The target is the AH domain of human Arfaptin-1: TVDLELEAQIDILRDNKKKYENILKLAQTLSTQLFQMVHTQRQLGDAFADLSLKSLELHEEFGYNADTQKLLAKNGETLLGAINFFIASVNTLVNKTIEDTLMTVKQYESARIEYDAYRTDLEELNLGPRDANTLPKIEQSQHLFQAHKEKYDKMRNDVSVKLKFLEENKVKVLHNQLVLFHNAIAAYFAGNQKQLEQTLK

The starting minibinder is: MSRSEKRKIAERFRKADEIMDEFKEVFAEAGEVFGEIDDKYDTGDMTEEEMRELHDEAEDFFEEGADLMIELFKVQMQ

All structures and outcomes here are model predictions, and none has been tested experimentally.

What happens when the binder carries tyrosine in place of Asp42 and leucine in place of His55?

Predicted affinity falls, so the starting design remains the incumbent, the best so far and the basis for the next round. Tyr42 gives up a salt bridge to target Lys96, while Leu55 still touches target Phe165 and Asn169 but cannot hydrogen-bond to the latter. Neither loss can be singled out as the cause.

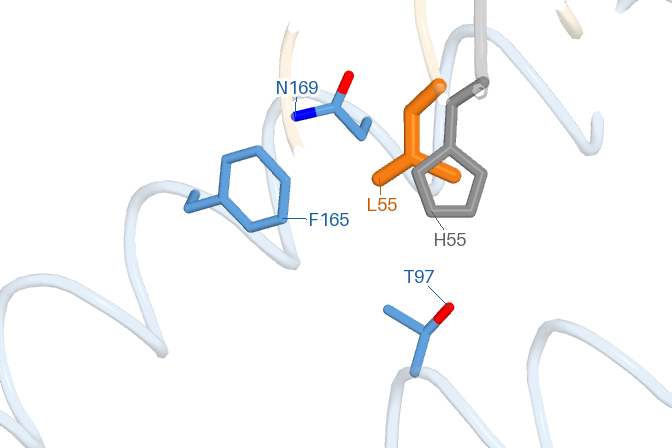
Leucine (orange) in place of His55 (gray), with target Thr97, Phe165 and Asn169 in blue. Only one of the repeated predictions is pictured each time, with dashes for its possible hydrogen bonds; some don't hold up in repeat predictions, and the text doesn't count them.

How about tyrosine in place of Phe27, glutamate in place of Asp38 and glutamine in place of Tyr41?

They are predicted to be tolerated, but are not kept. Tyr27 adds a hydrogen bond to the target's Asn84 backbone and Glu38 pairs with target Lys96, perhaps offsetting lost hydrogen bonds to target Thr92 and Thr97.

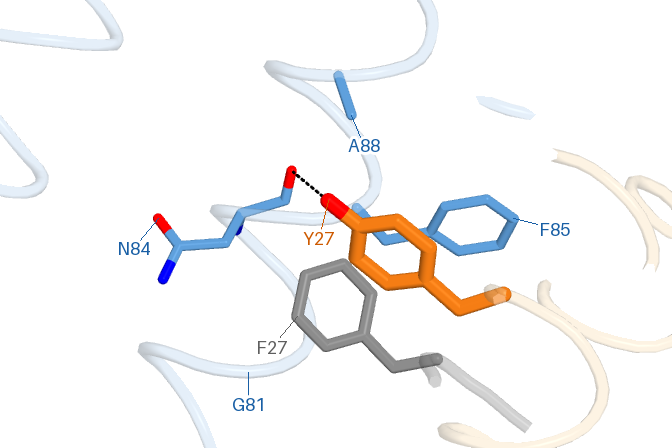
Tyrosine in place of Phe27, beside target Asn84, Phe85 and Ala88.

What comes of serine in place of Ile9, phenylalanine in place of Arg52 and histidine in place of Met69?

The variant roughly matches the incumbent in silico and is set aside. It sits differently on the target: position 69 leaves target Thr78, Asn183 and Ala184 for Ser89, Thr92 and Val173. The tie therefore says little about the original contacts.

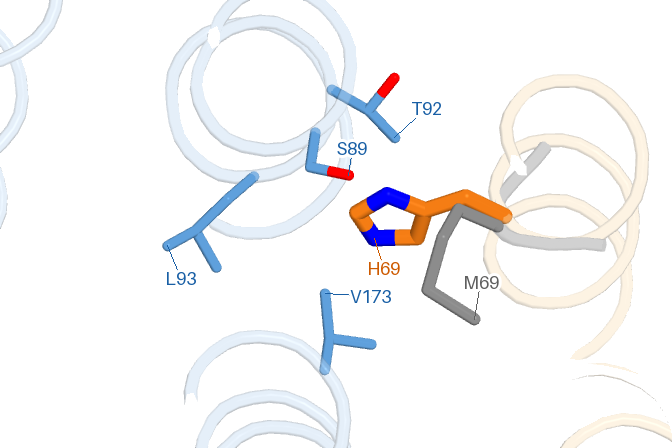
Histidine in place of Met69, the old binder overlaid on the new pose, near target Ser89, Thr92 and Val173.

And tyrosine in place of Arg12, asparagine in place of Phe34 and isoleucine in place of His55?

Predicted affinity barely moves, and the incumbent stays. Asn34 trades broad aromatic packing for a hydrogen bond to target Thr92, and Tyr12 bonds to target Gln195 instead of Gln198. Ile55 rests against target Phe165 and Asn169 without histidine's hydrogen bond, suggesting that bond is dispensable.

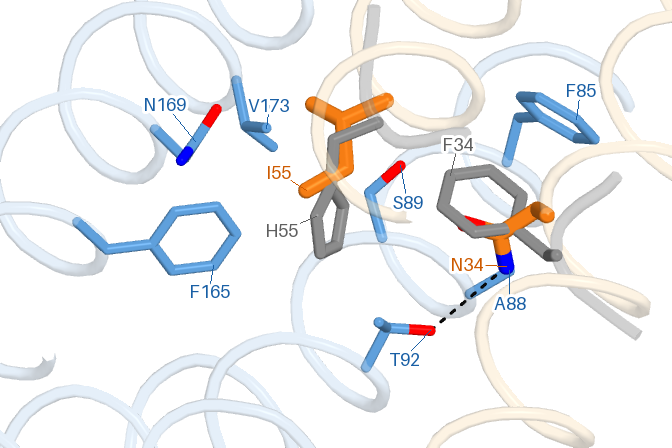
Asparagine in place of Phe34 and isoleucine in place of His55, with target Phe85, Thr92, Phe165 and Asn169.

What do leucine in place of Ile9 and glutamate in place of Asp42 do?

They are predicted to weaken binding and are dropped. Leu9 still meets target Gln198 and Glu42 retains the salt bridge to target Lys96, so the local contacts do not explain the decline.

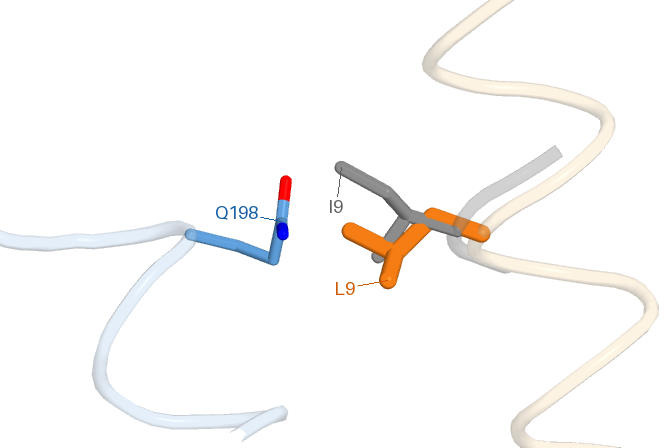
Leucine in place of Ile9, beside target Gln198.

How does the binder fare with arginine in place of Met20, alanine in place of Gly65 and asparagine in place of Gln76?

These mutations are predicted to be harmless, though none is retained. Ala65 adds packing against target Phe85 and Leu180, and Asn76 bonds to the target backbone at Ala187 rather than Gly191. Arg20 hydrogen-bonds to target Asn75 but brings positive charge near target Lys74, so gains and costs may cancel.

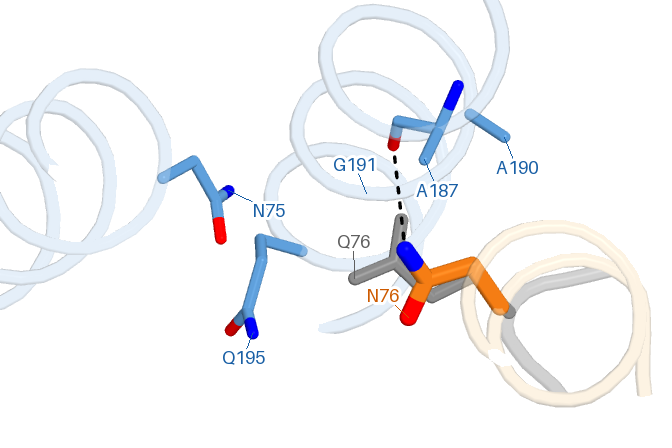
Asparagine in place of Gln76, near target Ala187, Ala190 and Gly191.

What about methionine in place of Val26 and tyrosine in place of Met51?

The pair underperforms in silico and is discarded. Tyr51 gains contact with target Phe165, while Met26, like valine, only grazes target Phe85. The binder shifts, possibly to accommodate the larger side chains.

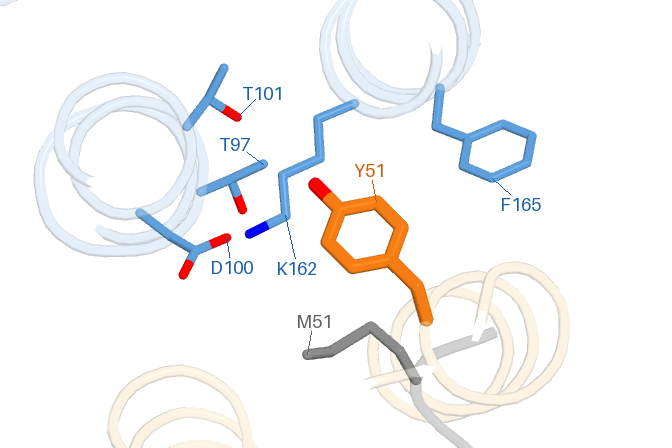
Tyrosine in place of Met51, the old binder overlaid on the new pose, near target Asp100 and Phe165.

What follows from methionine in place of Phe61 and tyrosine in place of Gln78?

Predicted affinity falls sharply, and the incumbent stands. Phe61 only brushes target Phe85, and Gln78 bonds to target Lys194 through its own backbone. The variant cannot be placed reliably, leaving the cause open.

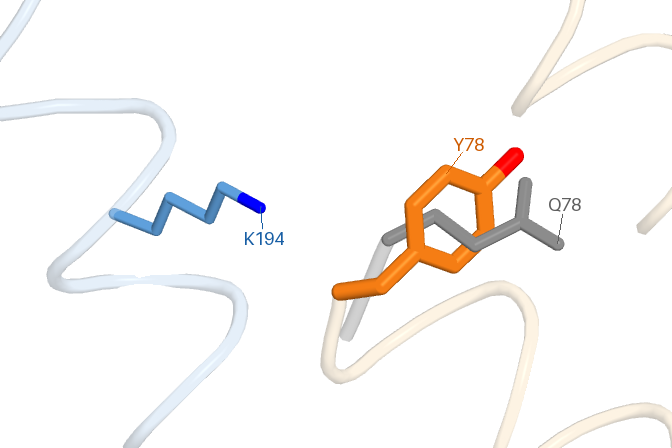
Tyrosine in place of Gln78, the old binder overlaid on the new pose, with target Lys194.

How does a round with glutamine in place of Asp42, lysine in place of His55 and asparagine in place of Glu59 go?

The set is predicted to be neutral and is not adopted. In a shifted pose, Gln42 loses the salt bridge to target Lys96, Asn59 leaves target Lys172, Val173 and Asn176, and Lys55 stays against target Phe165 and Asn169. That salt bridge thus seems inessential here.

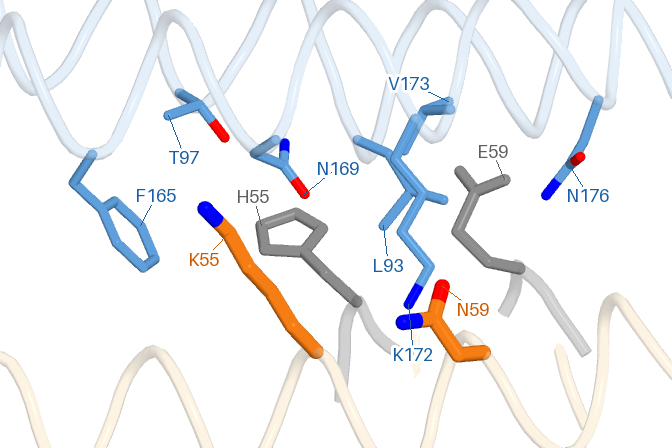
Lysine in place of His55 and asparagine in place of Glu59, with target Phe165, Asn169, Lys172 and Asn176.

What of serine in place of Phe13, tryptophan in place of Gly65 and asparagine in place of Gln78?

They are predicted to be severely damaging and are rejected. Gly65 lies near target Leu180, where tryptophan may be too bulky, but with no dependable pose this is conjecture.

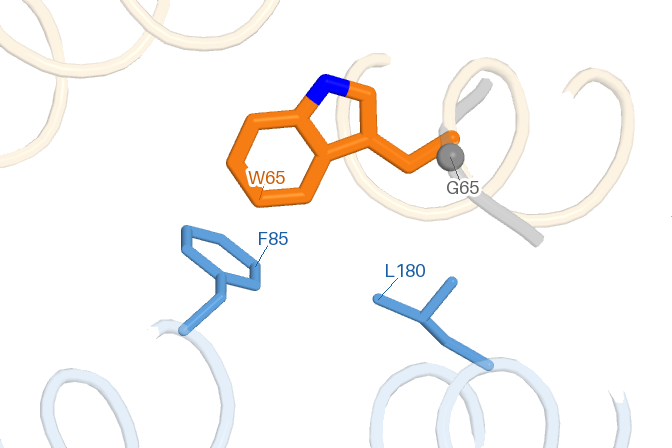
Tryptophan in place of Gly65, with target Phe85 and Leu180.

What happens with isoleucine in place of Met20, leucine in place of Phe34 and asparagine in place of Glu59?

Together they are predicted to strengthen binding greatly, and this design becomes the incumbent. Ile20 keeps target Thr78 but releases Lys74; Leu34 keeps target Ala88, Ser89 and Thr92 but releases Phe85. Compact aliphatic groups may fit these small target residues better. Asn59 adds a hydrogen bond to target Asn169, absent in its earlier appearance. No mutation can be credited alone.

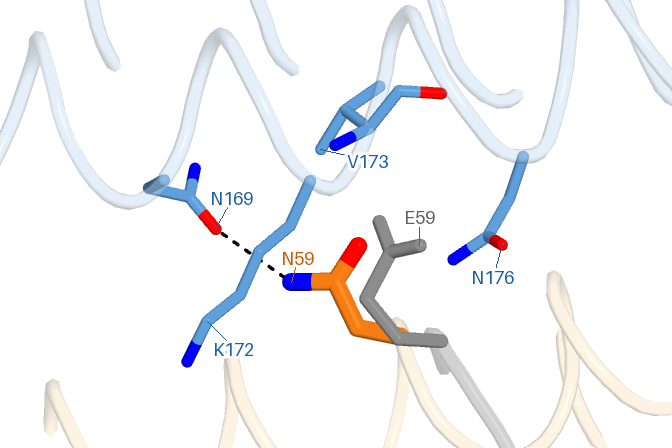
Asparagine in place of Glu59, among target Asn169, Lys172, Val173 and Asn176.

How does this incumbent respond to glutamate in place of Ile9 and asparagine in place of Asp38?

The pair is predicted to be very harmful and is dropped. Ile9 touches target Gln198, and Asp38 engages target Thr92 and Lys96, but the variant's placement is too uncertain to show what replaces these contacts.

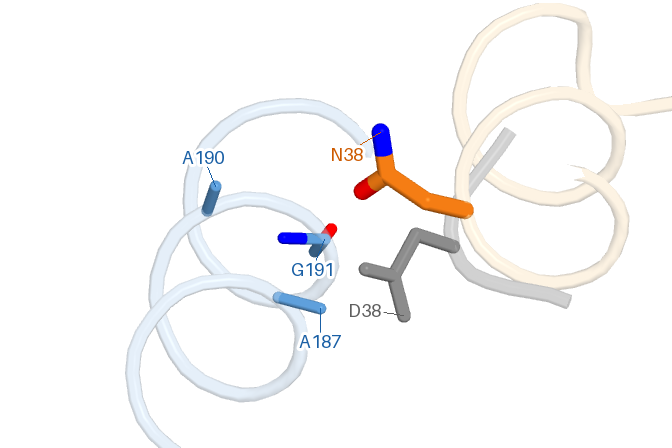
Asparagine in place of Asp38, the old binder overlaid on the new pose, with target Ala187, Ala190 and Gly191.

And to lysine in place of Phe13 and alanine in place of Phe73?

Predicted affinity rises slightly, and both are carried forward. Their own contacts hardly explain it: Lys13 approaches the like-charged target Lys74, and Ala73 keeps target Ala187 while losing Ala186 and Ala190. The smaller side chain might let the second helix settle, as binder Ile70 now reaches target Val179.

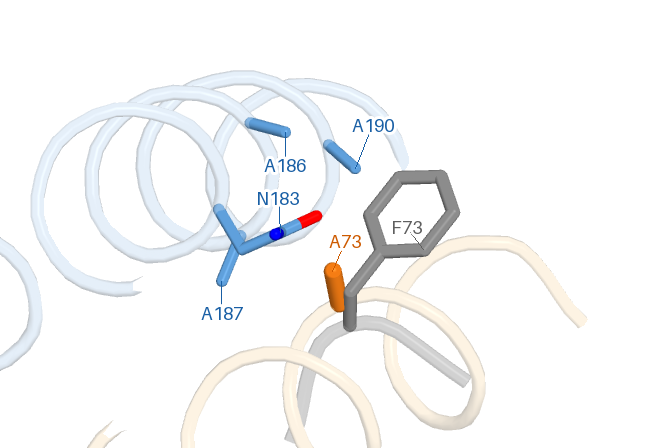
Alanine in place of Phe73, facing target Ala186, Ala187 and Ala190.

What results from glutamate in place of both Ser4 and Ile9?

The variant underperforms the incumbent in silico and is not kept. Glu9 gains a hydrogen bond to target Gln198, and position 4 has no lasting target contact before or after, so the contacts leave the drop unexplained.

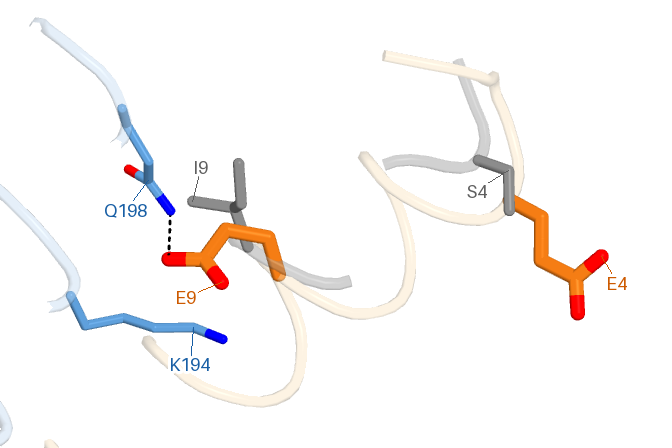
Glutamate in place of Ser4 and Ile9, with target Lys194 and Gln198.

What about histidine in place of Arg12 and asparagine in place of Asp38?

The pair is predicted to be tolerated, leaving the incumbent unchanged. His12 loses only a glancing contact with target Gln198. Asn38 preserves the hydrogen bond to target Thr92 and the packing against Lys96, suggesting this position needs no negative charge.

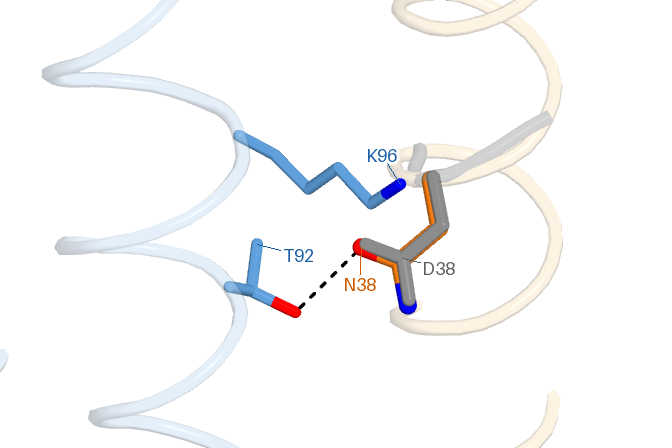
Asparagine in place of Asp38, beside target Thr92 and Lys96.

How do glutamate in place of Ile9 and methionine in place of Glu48 fare?

They are predicted to be slightly advantageous and join the incumbent. Glu9 again bonds to target Gln198, while Met48 lays a nonpolar side chain against target Phe165, where glutamate makes no stable contact. Since Glu9 also appears in losing variants, Met48 is a plausible contributor, though it is never tried alone.

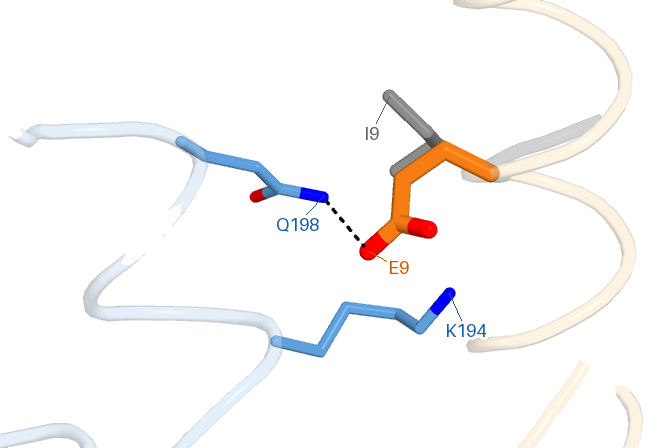
Glutamate in place of Ile9, near target Lys194 and Gln198.

What do tryptophan in place of Phe23 and valine in place of Asn59 bring?

Predicted affinity is about level, and neither is kept. Trp23 covers the same target patch of Gly81, Ala82, Phe85 and Leu180. Val59 still touches target Lys172 but loses the hydrogen bond to target Asn169; binder His55 now makes one, possibly compensating.

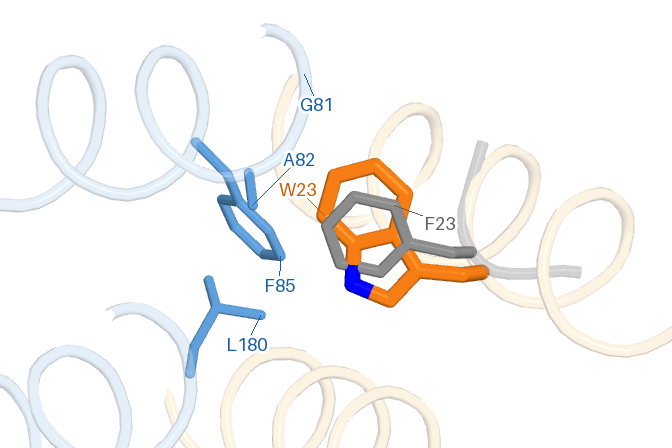
Tryptophan in place of Phe23, against target Gly81, Ala82, Phe85 and Leu180.

Which design ranks highest overall?

The one carrying Glu9, Lys13, Ile20, Leu34, Met48, Asn59 and Ala73 far outperforms the start in silico, with a confidently modelled interface: MSRSEKRKEAERKRKADEIIDEFKEVFAEAGEVLGEIDDKYDTGDMTMEEMRELHDEANDFFEEGADLMIELAKVQMQ

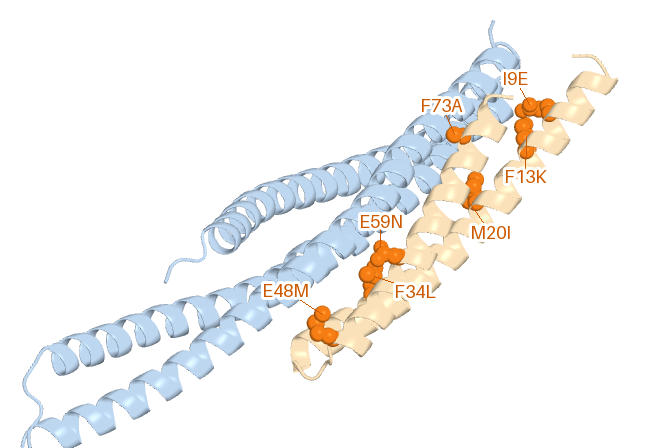
The final complex, with the target pale blue, the binder pale orange and side chains that differ from the start as orange spheres.

What does this target want from a binder?

The predictions favor a nonpolar core, with binder aromatics at 23, 27 and 62 around target Phe85. The largest gain combines aliphatic residues at binder positions 20 and 34 with asparagine at 59. Binder Met48 appears to suit target Phe165, and alanine suffices at 73, opposite target Ala187.

Around that core, the favored design has hydrogen bonds from binder positions 9, 38 and 41 to target Gln198, Thr92 and Thr97, and complementary charges at 17, 42, 52 and 56 facing target Lys74, Lys96, Glu168 and Lys172. Several polar contacts seem exchangeable, and adding one does not ensure higher predicted affinity.

The predictions argue against combinations that put tryptophan at binder position 65, enlarge 26 and 51 together, replace Phe61 and Gln78, or pair Glu9 with Asn38 or Glu4. Because mutations always come in groups, each preference for a single position remains an inference.